What a CobE/GbiG C-terminal domain asks of a small binder

A tyrosine on a strand is the most distinctive residue of this target site: an aromatic ring with a polar hydroxyl, offering a binder both a greasy face and a hydrogen-bonding group. It belongs to a CobE/GbiG C-terminal domain-containing protein from Bacillales. The binder is a minibinder of 72 residues. Every structure, contact and effect on binding described here is computed by prediction models; none has been measured at the bench.

Target sequence: MYITDRLLSEEEKKQWLSNGVLYRPKTIILGIGCNRGTSEEEVEQVIRETLDELSLSFLSVRGIATIDLKKDEEALVSLTQKYGWTFQYYSPEQLNRVPIAHPSETVFKYTGAYGVSEPAAKLAAGTDSLLLTKKKDGNVTISVARVGDAS

Starting binder, the first parent sequence: QKYENKNGMIEYIGPPVKSLKEFKKIMKELLKKYGIPEPKKFSFSEVYPIISKKVPKEKKLEVLEELDKRLQ

Here is the predicted structure of the unmutated complex.
């Protein structure tokens, strides 16, 4: 039996083909910021492309983390319901306590937070490290974290 | 939740994981209960056998079902 949130290589699949069991832990947090009214299809496409680039299994997604202003964003609500994902959101004050690589004055002006995807992913995963710090793709900003070791 | 593909491979989807520490603790307790040797390393980012091929598939699934109950 194997336990991983990663996609398997062809070499790894050879070792598994003898009626193996692969356990997919739900360990991946997606920090998401998006423009209001961004479609579910665009958000899901960015998620799937990002996980493929990182060689991570879509089946290992635990959930989405974002700013509390996006708690009713239709695309995020719909995706979390569709896949049974957790949906966690944080106030600007909570987000601003988290160190981030590139604070944005523009984002702060509109939201009260210096960033969304990056600090939300860290808070929800309980970790200071990210598998992907930040990627902007069209109307979506995404950060990726794995659940941390500590409490 | 489990899914069997065309090759007889079972992909078992676990519940949400709160921490790696909690996951490792529960898994180690279950491996001991079932008399299965503990792996040298637990990592979500590496792929290596946690339970030997010699262990029956049904016993592997029994371990996973109990793991899921304890993670809830």
């Amino acid at each position: 039996m194997y336990i991983t949130d990663r996609l398997l290589s062809e070499e790894e699949k050879k070792q598994w083909l003898s009626n193996g069991v692969l356990y997919r832990p739900k360990t991946i947090i997606l920090g998401i910021g998006c423009n209001r009214g961004t479609s579910e299809e665009e958000v899901e496409q960015v998620i799937r492309e990002t996980l493929d680039e990182l060689s991570l299994s879509f089946l290992s997604v635990r959930g989405i983390a974002t700013i509390d202003l996006k708690k009713d964003e239709e695309a995020l609500v719909s995706l979390t319901q569709k896949y049974g994902w957790t949906f966690q959101y944080y106030s600007p004050e909570q987000l601003n306590r988290v160190p981030i690589a590139h604070p944005s004055e523009t984002v702060f002006k509109y939201t009260g937070a210096y960033g969304v995807s990056e600090p939300a992913a860290k808070l929800a995963a309980g970790t200071d490290s990210l598998l992907l710090t930040k990627k902007k793709d069209g109307n979506v900003t995404i950060s990726v974290a794995r659940v941390g070791d500590a409490s | 939740q489990k899914y069997e593909n065309k090759n007889g491979m079972i992909e078992y989807i676990g519940p949400p994981v709160k921490s790696l520490k909690e996951f490792k603790k529960i898994m180690k307790e279950l491996l001991k209960k079932y008399g299965i040797p503990e792996p040298k390393k637990f990592s979500f980012s590496e792929v290596y056998p946690i339970i030997s091929k010699k262990v029956p598939k049904e016993k592997k699934l029994e371990v996973l079902e109990e793991l899921d109950k304890r993670l809830q």

The tyrosine is the target's Y23. In the starting model, binder residues F23, L64 and L67 lie against it and D68 hydrogen-bonds to it. Binder strand residues I10, Y12 and G14 pair through their backbones with target residues G20, L22 and R24, while binder E11 forms a salt bridge with target R24. Binder loops cover the target's M1 to L8 and P25 to T27. Each variant below is compared with the parent sequence of that moment.

What happens with two substitutions together, I to Y at position 10 and D to E at position 68? I10, on the binder's strand, holds target G20 and L22 through backbone hydrogen bonds. D68, on the second helix, hydrogen-bonds to target Y23.

Result: the predicted effect is negative, and the parent sequence stays. Y10 keeps both backbone bonds, and nearby Y12 gains contact with target V21, but E68 makes only a light touch on Y23. The longer acidic side chain may suit that hydrogen bond less well, though the pair cannot be separated.

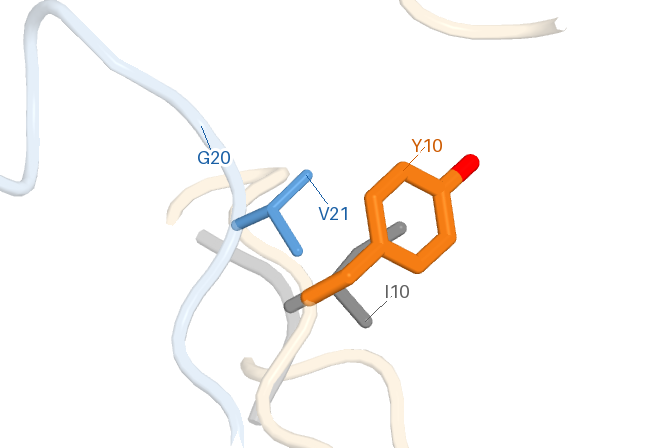
Close-up of I to Y at position 10, with the old side chain in gray, the new one in orange and target residues G20 and V21 in blue. Throughout, dashed lines are the polar contacts of just the one model drawn; the discussion ignores those that don't recur across predictions.

Can a charged residue stand in for an aromatic one? The substitution is F to K at position 23, on the binder's first helix, where the phenylalanine rests against target I3 and Y23.

Result: the predicted effect is strongly negative, and the parent sequence is kept. The model no longer places the binder reliably, so there are no new contacts to interpret. A likely reason is that lysine brings a charge to a spot where a nonpolar ring met a largely nonpolar surface.

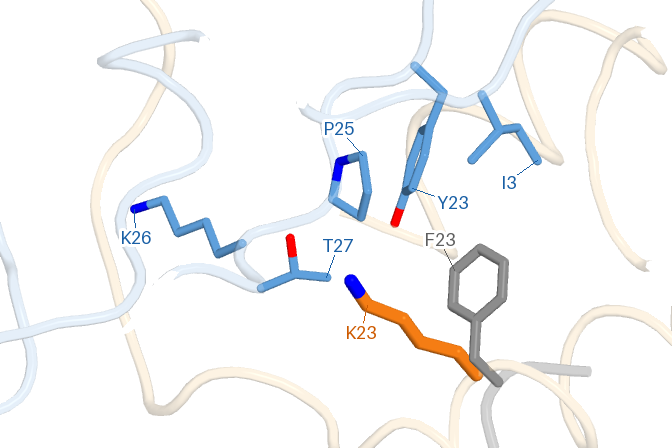
Close-up of F to K at position 23, laid onto the earlier design's pose, with target residues I3, Y23, P25, K26 and T27.

How does the start of the first helix respond to K to Y at position 18 combined with L to E at position 20? K18, in the loop before the helix, has slight contact with target R62 and V147. L20 bonds backbone to backbone with target G148 and leans on D149.

Result: a large negative predicted effect, so neither substitution is carried forward. Once again the docking is too uncertain to read. Glutamate would bring negative charge towards the target's acidic D149, a plausible problem, but this variant cannot say how much Y18 contributes.

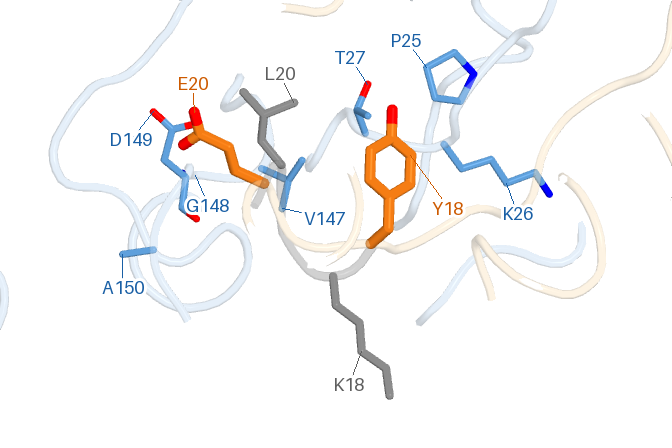
Close-up of L to E at position 20 and K to Y at position 18, laid onto the earlier design's pose, with target residues P25, K26, T27, V147, G148, D149 and A150.

What does Y to E at position 48 do? This loop tyrosine only grazes target M1 and Y2.

Result: the predicted effect is neutral, and the parent sequence remains in place. E48 grazes the same two residues. Elsewhere, binder F44 gains contact with target V147 while E11 loses L59. With so little contact at position 48 to begin with, a change of side chain probably has little to disturb.

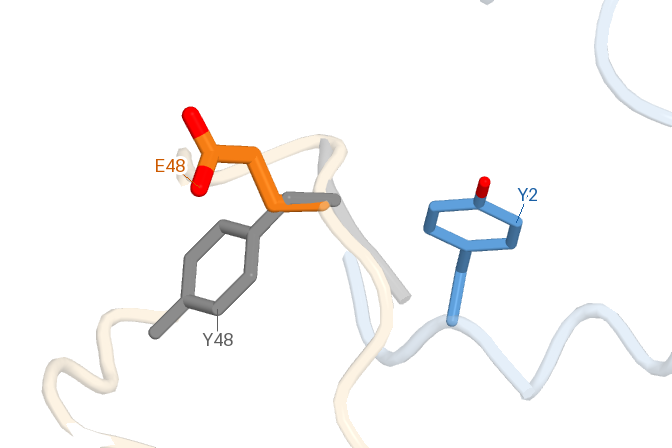
Close-up of Y to E at position 48, with target residue Y2.

Would a close relative do at position 10? Here the lone substitution is I to L, on the strand whose backbone bonds to target G20 and L22.

Result: negative again, by prediction, and isoleucine stays. L10 retains both backbone bonds, and two contacts even appear elsewhere: binder M27 with target I3, and V47 with R6. The listed contacts therefore do not explain the loss.

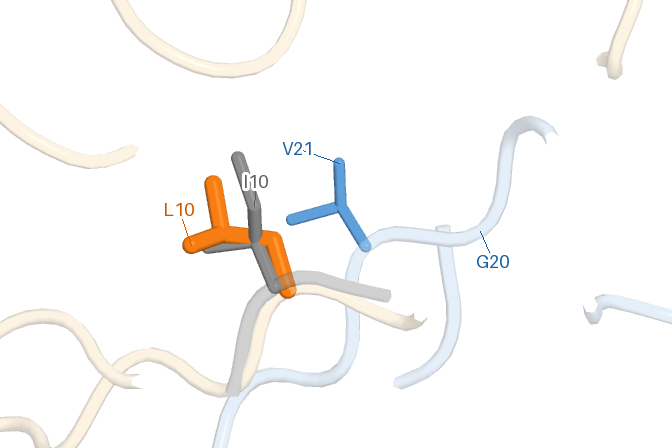
Close-up of I to L at position 10, with target residues G20 and V21.

Next come V to P at position 47 and K to Q at position 60, made together. V47, in a loop, touches target Y2, T4, L8 and E12. K60, on the second helix, lies along target V21. Which way does the pair go?

Result: the predicted effect is positive, and both substitutions enter the new parent sequence. P47 keeps Y2 and T4 and meets W16, giving up L8 and E12. Q60 keeps V21, and its side chain now hydrogen-bonds to the backbone of target M1. F44 gains V147, I50 gains M1, and K53 bonds to the backbone of S18, while E11 loses L59. The uncharged amide of glutamine may help at position 60, but the gain belongs to the pair.

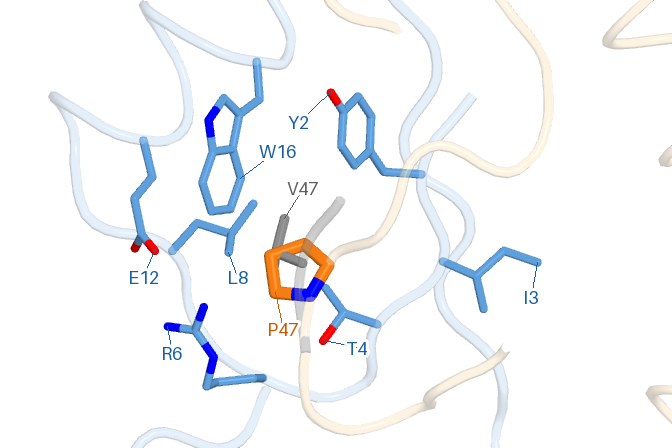
Close-up of V to P at position 47, with target residues Y2, I3, T4, R6, L8, E12 and W16.

Does the strand need its tyrosine at position 12? The substitution is Y to R. Y12 bonds through its backbone to target L22 and R24, and its side chain lies against target Y23.

Result: the predicted effect is flat, so the parent sequence does not change. R12 reproduces every one of those contacts. Backbone bonds do not depend directly on the side chain, and arginine is long enough to cover Y23 as well, which may be why the swap is tolerated.

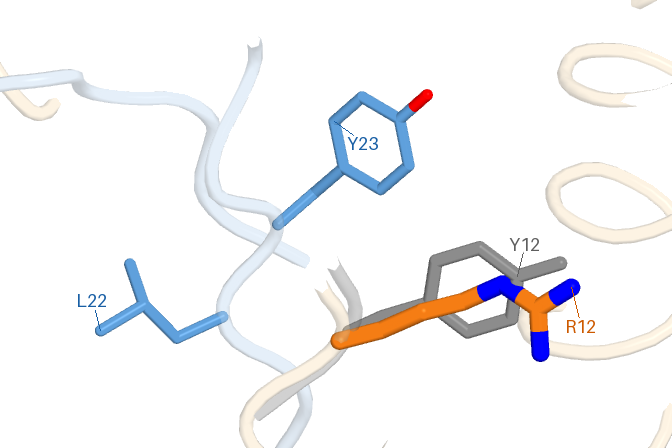
Close-up of Y to R at position 12, with target residues L22 and Y23.

Now position 20 alone: L to Q. In the parent sequence, L20 still sits at the start of the first helix, bonded by its backbone to target G148 and resting on D149. What does a neutral polar side chain do here?

Result: the predicted effect is positive, and Q20 joins P47 and Q60 in the parent sequence. The glutamine side chain hydrogen-bonds to the backbone of target V147 and contacts V147, G148 and D149, with the backbone bond to G148 intact. F44 loses V147 and K53 loses its bond to S18, yet the balance is favorable. Because this substitution stands alone, the gain can be assigned to it; the likely reason is a polar side chain meeting polar backbone.

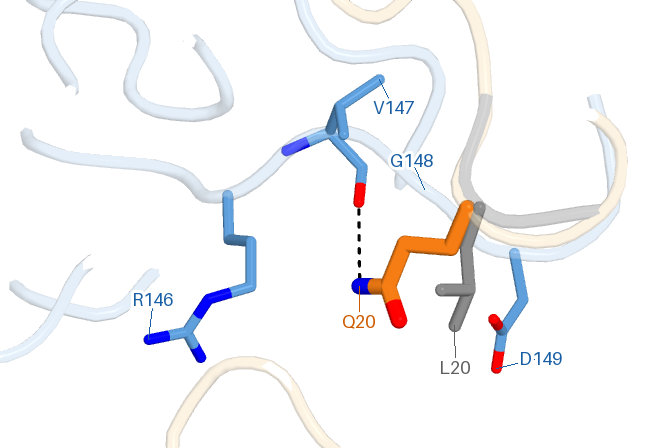
Close-up of L to Q at position 20, with target residues R146, V147, G148 and D149.

Can methionine replace leucine at position 64? L64, on the second helix, rests against target M1 and Y23.

Result: the predicted effect is negative, and L64 stays. M64 keeps both partners and adds V21, so its own contacts do not account for the result. Nearby, K57 loses its hydrogen bond to target N19 and its contact with V21, which may contribute, while K53 gains a bond to the backbone of Q15.

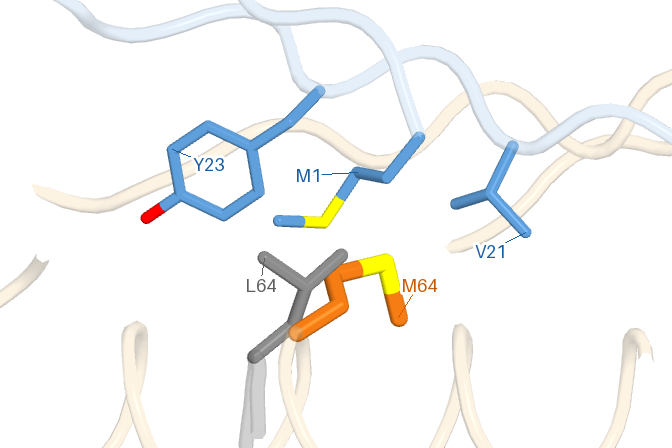
Close-up of L to M at position 64, with target residues M1, V21 and Y23.

What about K to T at position 21 with I to F at position 51? K21, on the first helix, brushes target D149. I51, in a loop, bonds backbone to backbone with target M1 and also sits against it.

Result: negative in the prediction, and both substitutions are dropped. T21 gains hydrogen bonds to the backbone of D149, from its backbone and its side chain alike. F51 still touches M1 but loses the backbone bond. Elsewhere S19 reaches A150 and Q60 touches M1, while I10 loses its bond to G20, E11 its packing against R24, and Q20 its contact with D149. The bulk of phenylalanine may be what costs position 51 its bond, but the two substitutions are not separated.

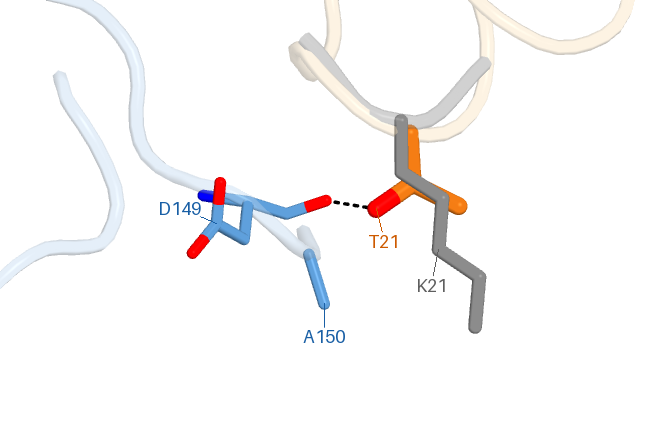
Close-up of K to T at position 21, with target residues D149 and A150.

How do M to L at position 9 and S to E at position 45 fare as a pair? M9, on the strand, has faint contact with target G20 and L22. S45, in a loop, uses its backbone to hydrogen-bond to target R6.

Result: the predicted effect is negative, leaving the parent sequence unchanged. Locally the contacts look richer: L9 settles against G20 and V21, and E45 keeps the R6 bond and adds a salt bridge with target R146. Q20 loses D149. That one loss hardly explains the outcome, a reminder that an added salt bridge does not guarantee a better prediction.

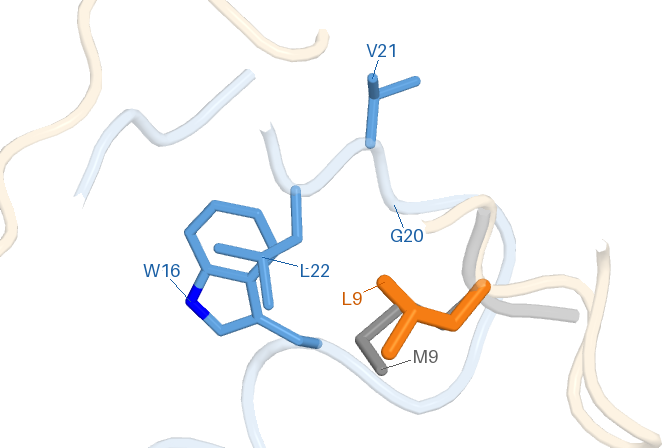
Close-up of M to L at position 9, with target residues W16, G20, V21 and L22.

What follows from P to I at position 47 together with L to N at position 61? In the current parent sequence, P47 touches target T4, R6 and L8. L61, on the second helix, covers target V21.

Result: the predicted effect is strongly negative, and both original residues stay. The binder's placement becomes unreliable, so no contacts can be compared. Polar asparagine is a poor match for nonpolar V21, which is one possible reason, but the share due to I47 is unknown.

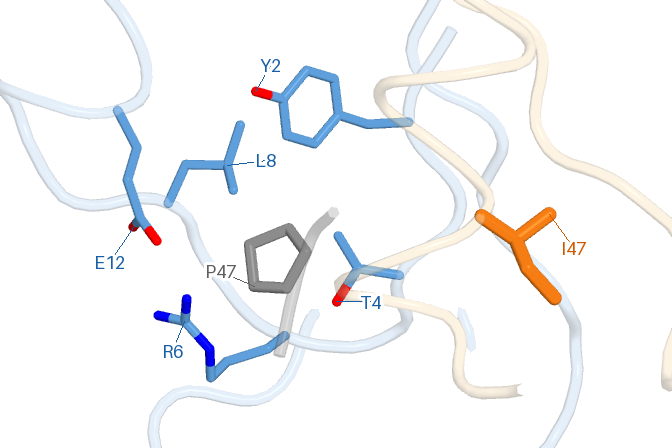
Close-up of P to I at position 47, laid onto the earlier design's pose, with target residues Y2, T4, R6, L8 and E12.

Consider P to W at position 49 and Q to E at position 60. P49, in a loop, touches target Y2. Q60 hydrogen-bonds through its side chain to the backbone of target M1 and lies along V21. Does the larger, more acidic pair help?

Result: no; the predicted effect is negative, and the parent sequence holds. W49 gains a backbone bond and contact with I3. E60 keeps its bond to M1 and now touches that residue rather than V21. I50 reaches Y2 and W16, and K53 reaches W16. Against this, F42 loses I3, and F44 loses its hydrogen bonds to T4 and D5. Tryptophan's bulk may disturb the neighboring loop contacts, though E60 could also matter.

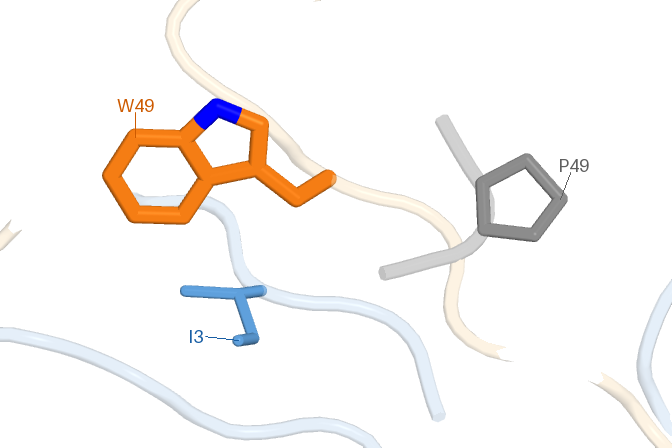
Close-up of P to W at position 49, with the old binder laid onto the new pose and target residue I3.

What if two lysines go at once, K to M at position 18 and K to A at position 57? K18, in its loop, only skims target R62 and V147. K57, on the second helix, hydrogen-bonds to target N19 and contacts N19 and V21.

Result: the predicted effect is negative, and both lysines stay. M18 makes firmer contact with R62, but A57 keeps only a trace of contact with V21. Alanine's short nonpolar side chain cannot replace the hydrogen bond to N19, which probably matters, although the variant does not isolate it.

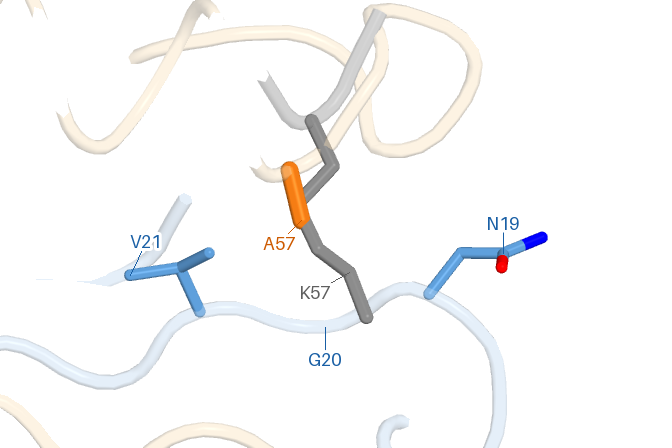
Close-up of K to A at position 57, with target residues N19, G20 and V21.

Position 51 returns, this time alone: I to L. I51 pairs with target M1 through both its backbone and its side chain. Is leucine, with the same number of carbons, an equal substitute?

Result: the predicted effect is strongly negative, and isoleucine remains. L51 keeps both interactions with M1. Q60 gains contact with M1 and a side-chain bond to the backbone of V21, while E11 loses its packing against R24 and K57 loses V21. These modest shifts do not explain so large a drop.

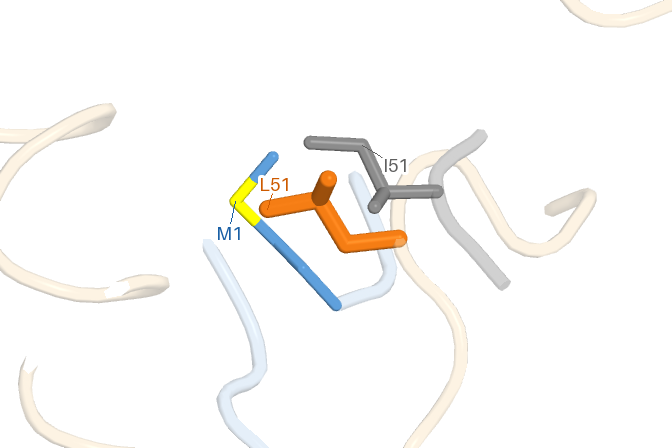
Close-up of I to L at position 51, with target residue M1.

Back to the first helix: does F to Y at position 23 preserve what the aromatic ring does? F23 lies against target I3 and Y23.

Result: the predicted effect is negative, and phenylalanine is retained. The new tyrosine holds I3 but loses the target's Y23. Binder Y3 gains L59 and Y12 gains V21, yet I10 loses its backbone bonds to G20 and L22, and F42 loses I3. The added hydroxyl makes the ring larger and more polar, which may fit this spot less well.

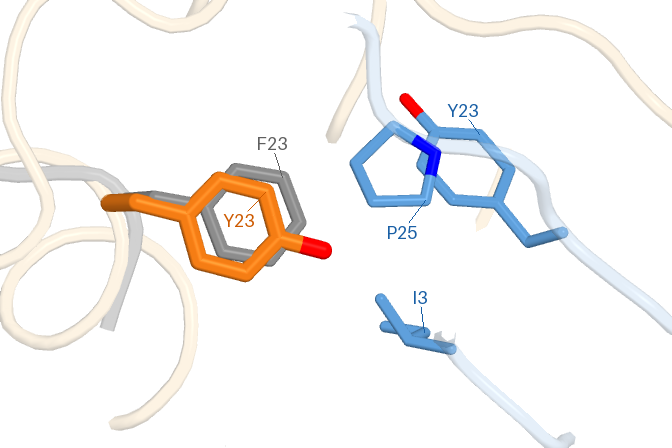
Close-up of F to Y at position 23, with target residues I3, Y23 and P25.

Finally, K to N at position 21 is paired with D to V at position 68. K21 skims target D149 from the first helix; D68 hydrogen-bonds to target Y23 from the second. What does the exchange bring?

Result: the predicted effect is negative, and neither substitution is kept. N21 bonds to the backbone of D149 through both its backbone and its side chain, and S19 gains A150 and S151. V68, however, only skims Y23, and contacts are lost between F42 and I3, I50 and M1, and K57 and N19. Valine's side chain cannot hydrogen-bond, a likely part of the cost, but the pair is not resolved.

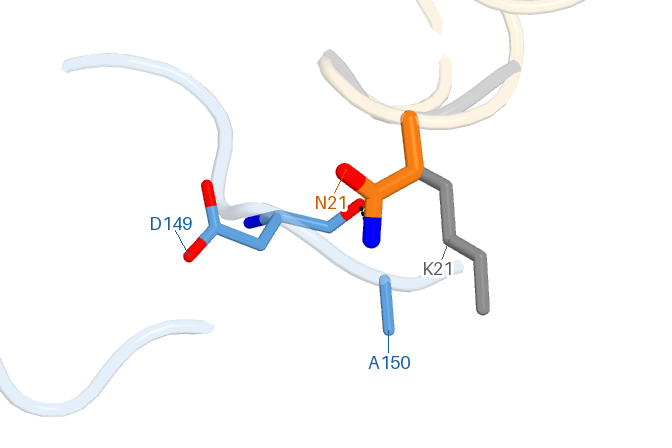
Close-up of K to N at position 21, with target residues D149 and A150.

The best design overall is therefore the parent sequence carrying Q20, P47 and Q60. Its predicted improvement over the starting binder is large, and its modelled interface is confident.

Final binder sequence: QKYENKNGMIEYIGPPVKSQKEFKKIMKELLKKYGIPEPKKFSFSEPYPIISKKVPKEKQLEVLEELDKRLQ

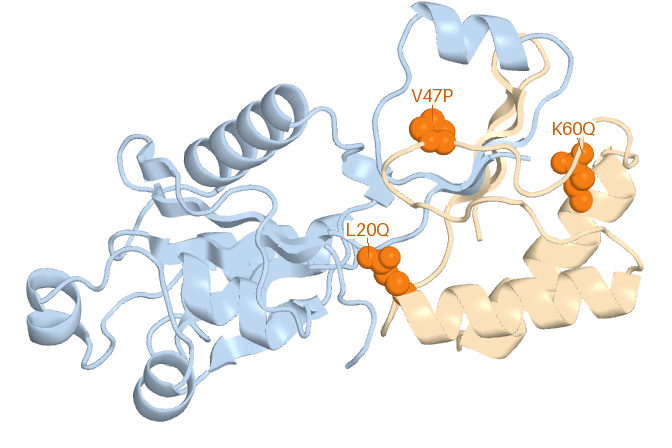
The whole final complex, with the target in pale blue, the binder in pale orange and the side chains that differ from the start shown as orange spheres.

What does this target want from a binder? The predictions favor a strand that pairs with target G20, L22 and R24. Isoleucine suits position 10 best among the residues tried, although tyrosine was tested only alongside another change; position 12 accepts tyrosine or arginine. At position 23, facing target I3 and Y23, they favor phenylalanine: lysine does far worse and tyrosine plainly worse. Position 20, beside V147 to D149, favors neutral, polar glutamine over leucine, while glutamate fares badly in a pair.

On the second helix, leucine is preferred to methionine at position 64, and position 51, in the loop before it, favors isoleucine over leucine. Keeping leucine at 61, lysine at 57 and aspartate at 68 looks prudent, as does the combination of P47 with Q60, but these rest on paired substitutions. Position 48 appears open to change. What the predictions advise against is charge at position 23, and trusting a new local contact by itself: several variants gain hydrogen bonds or a salt bridge and still come out worse.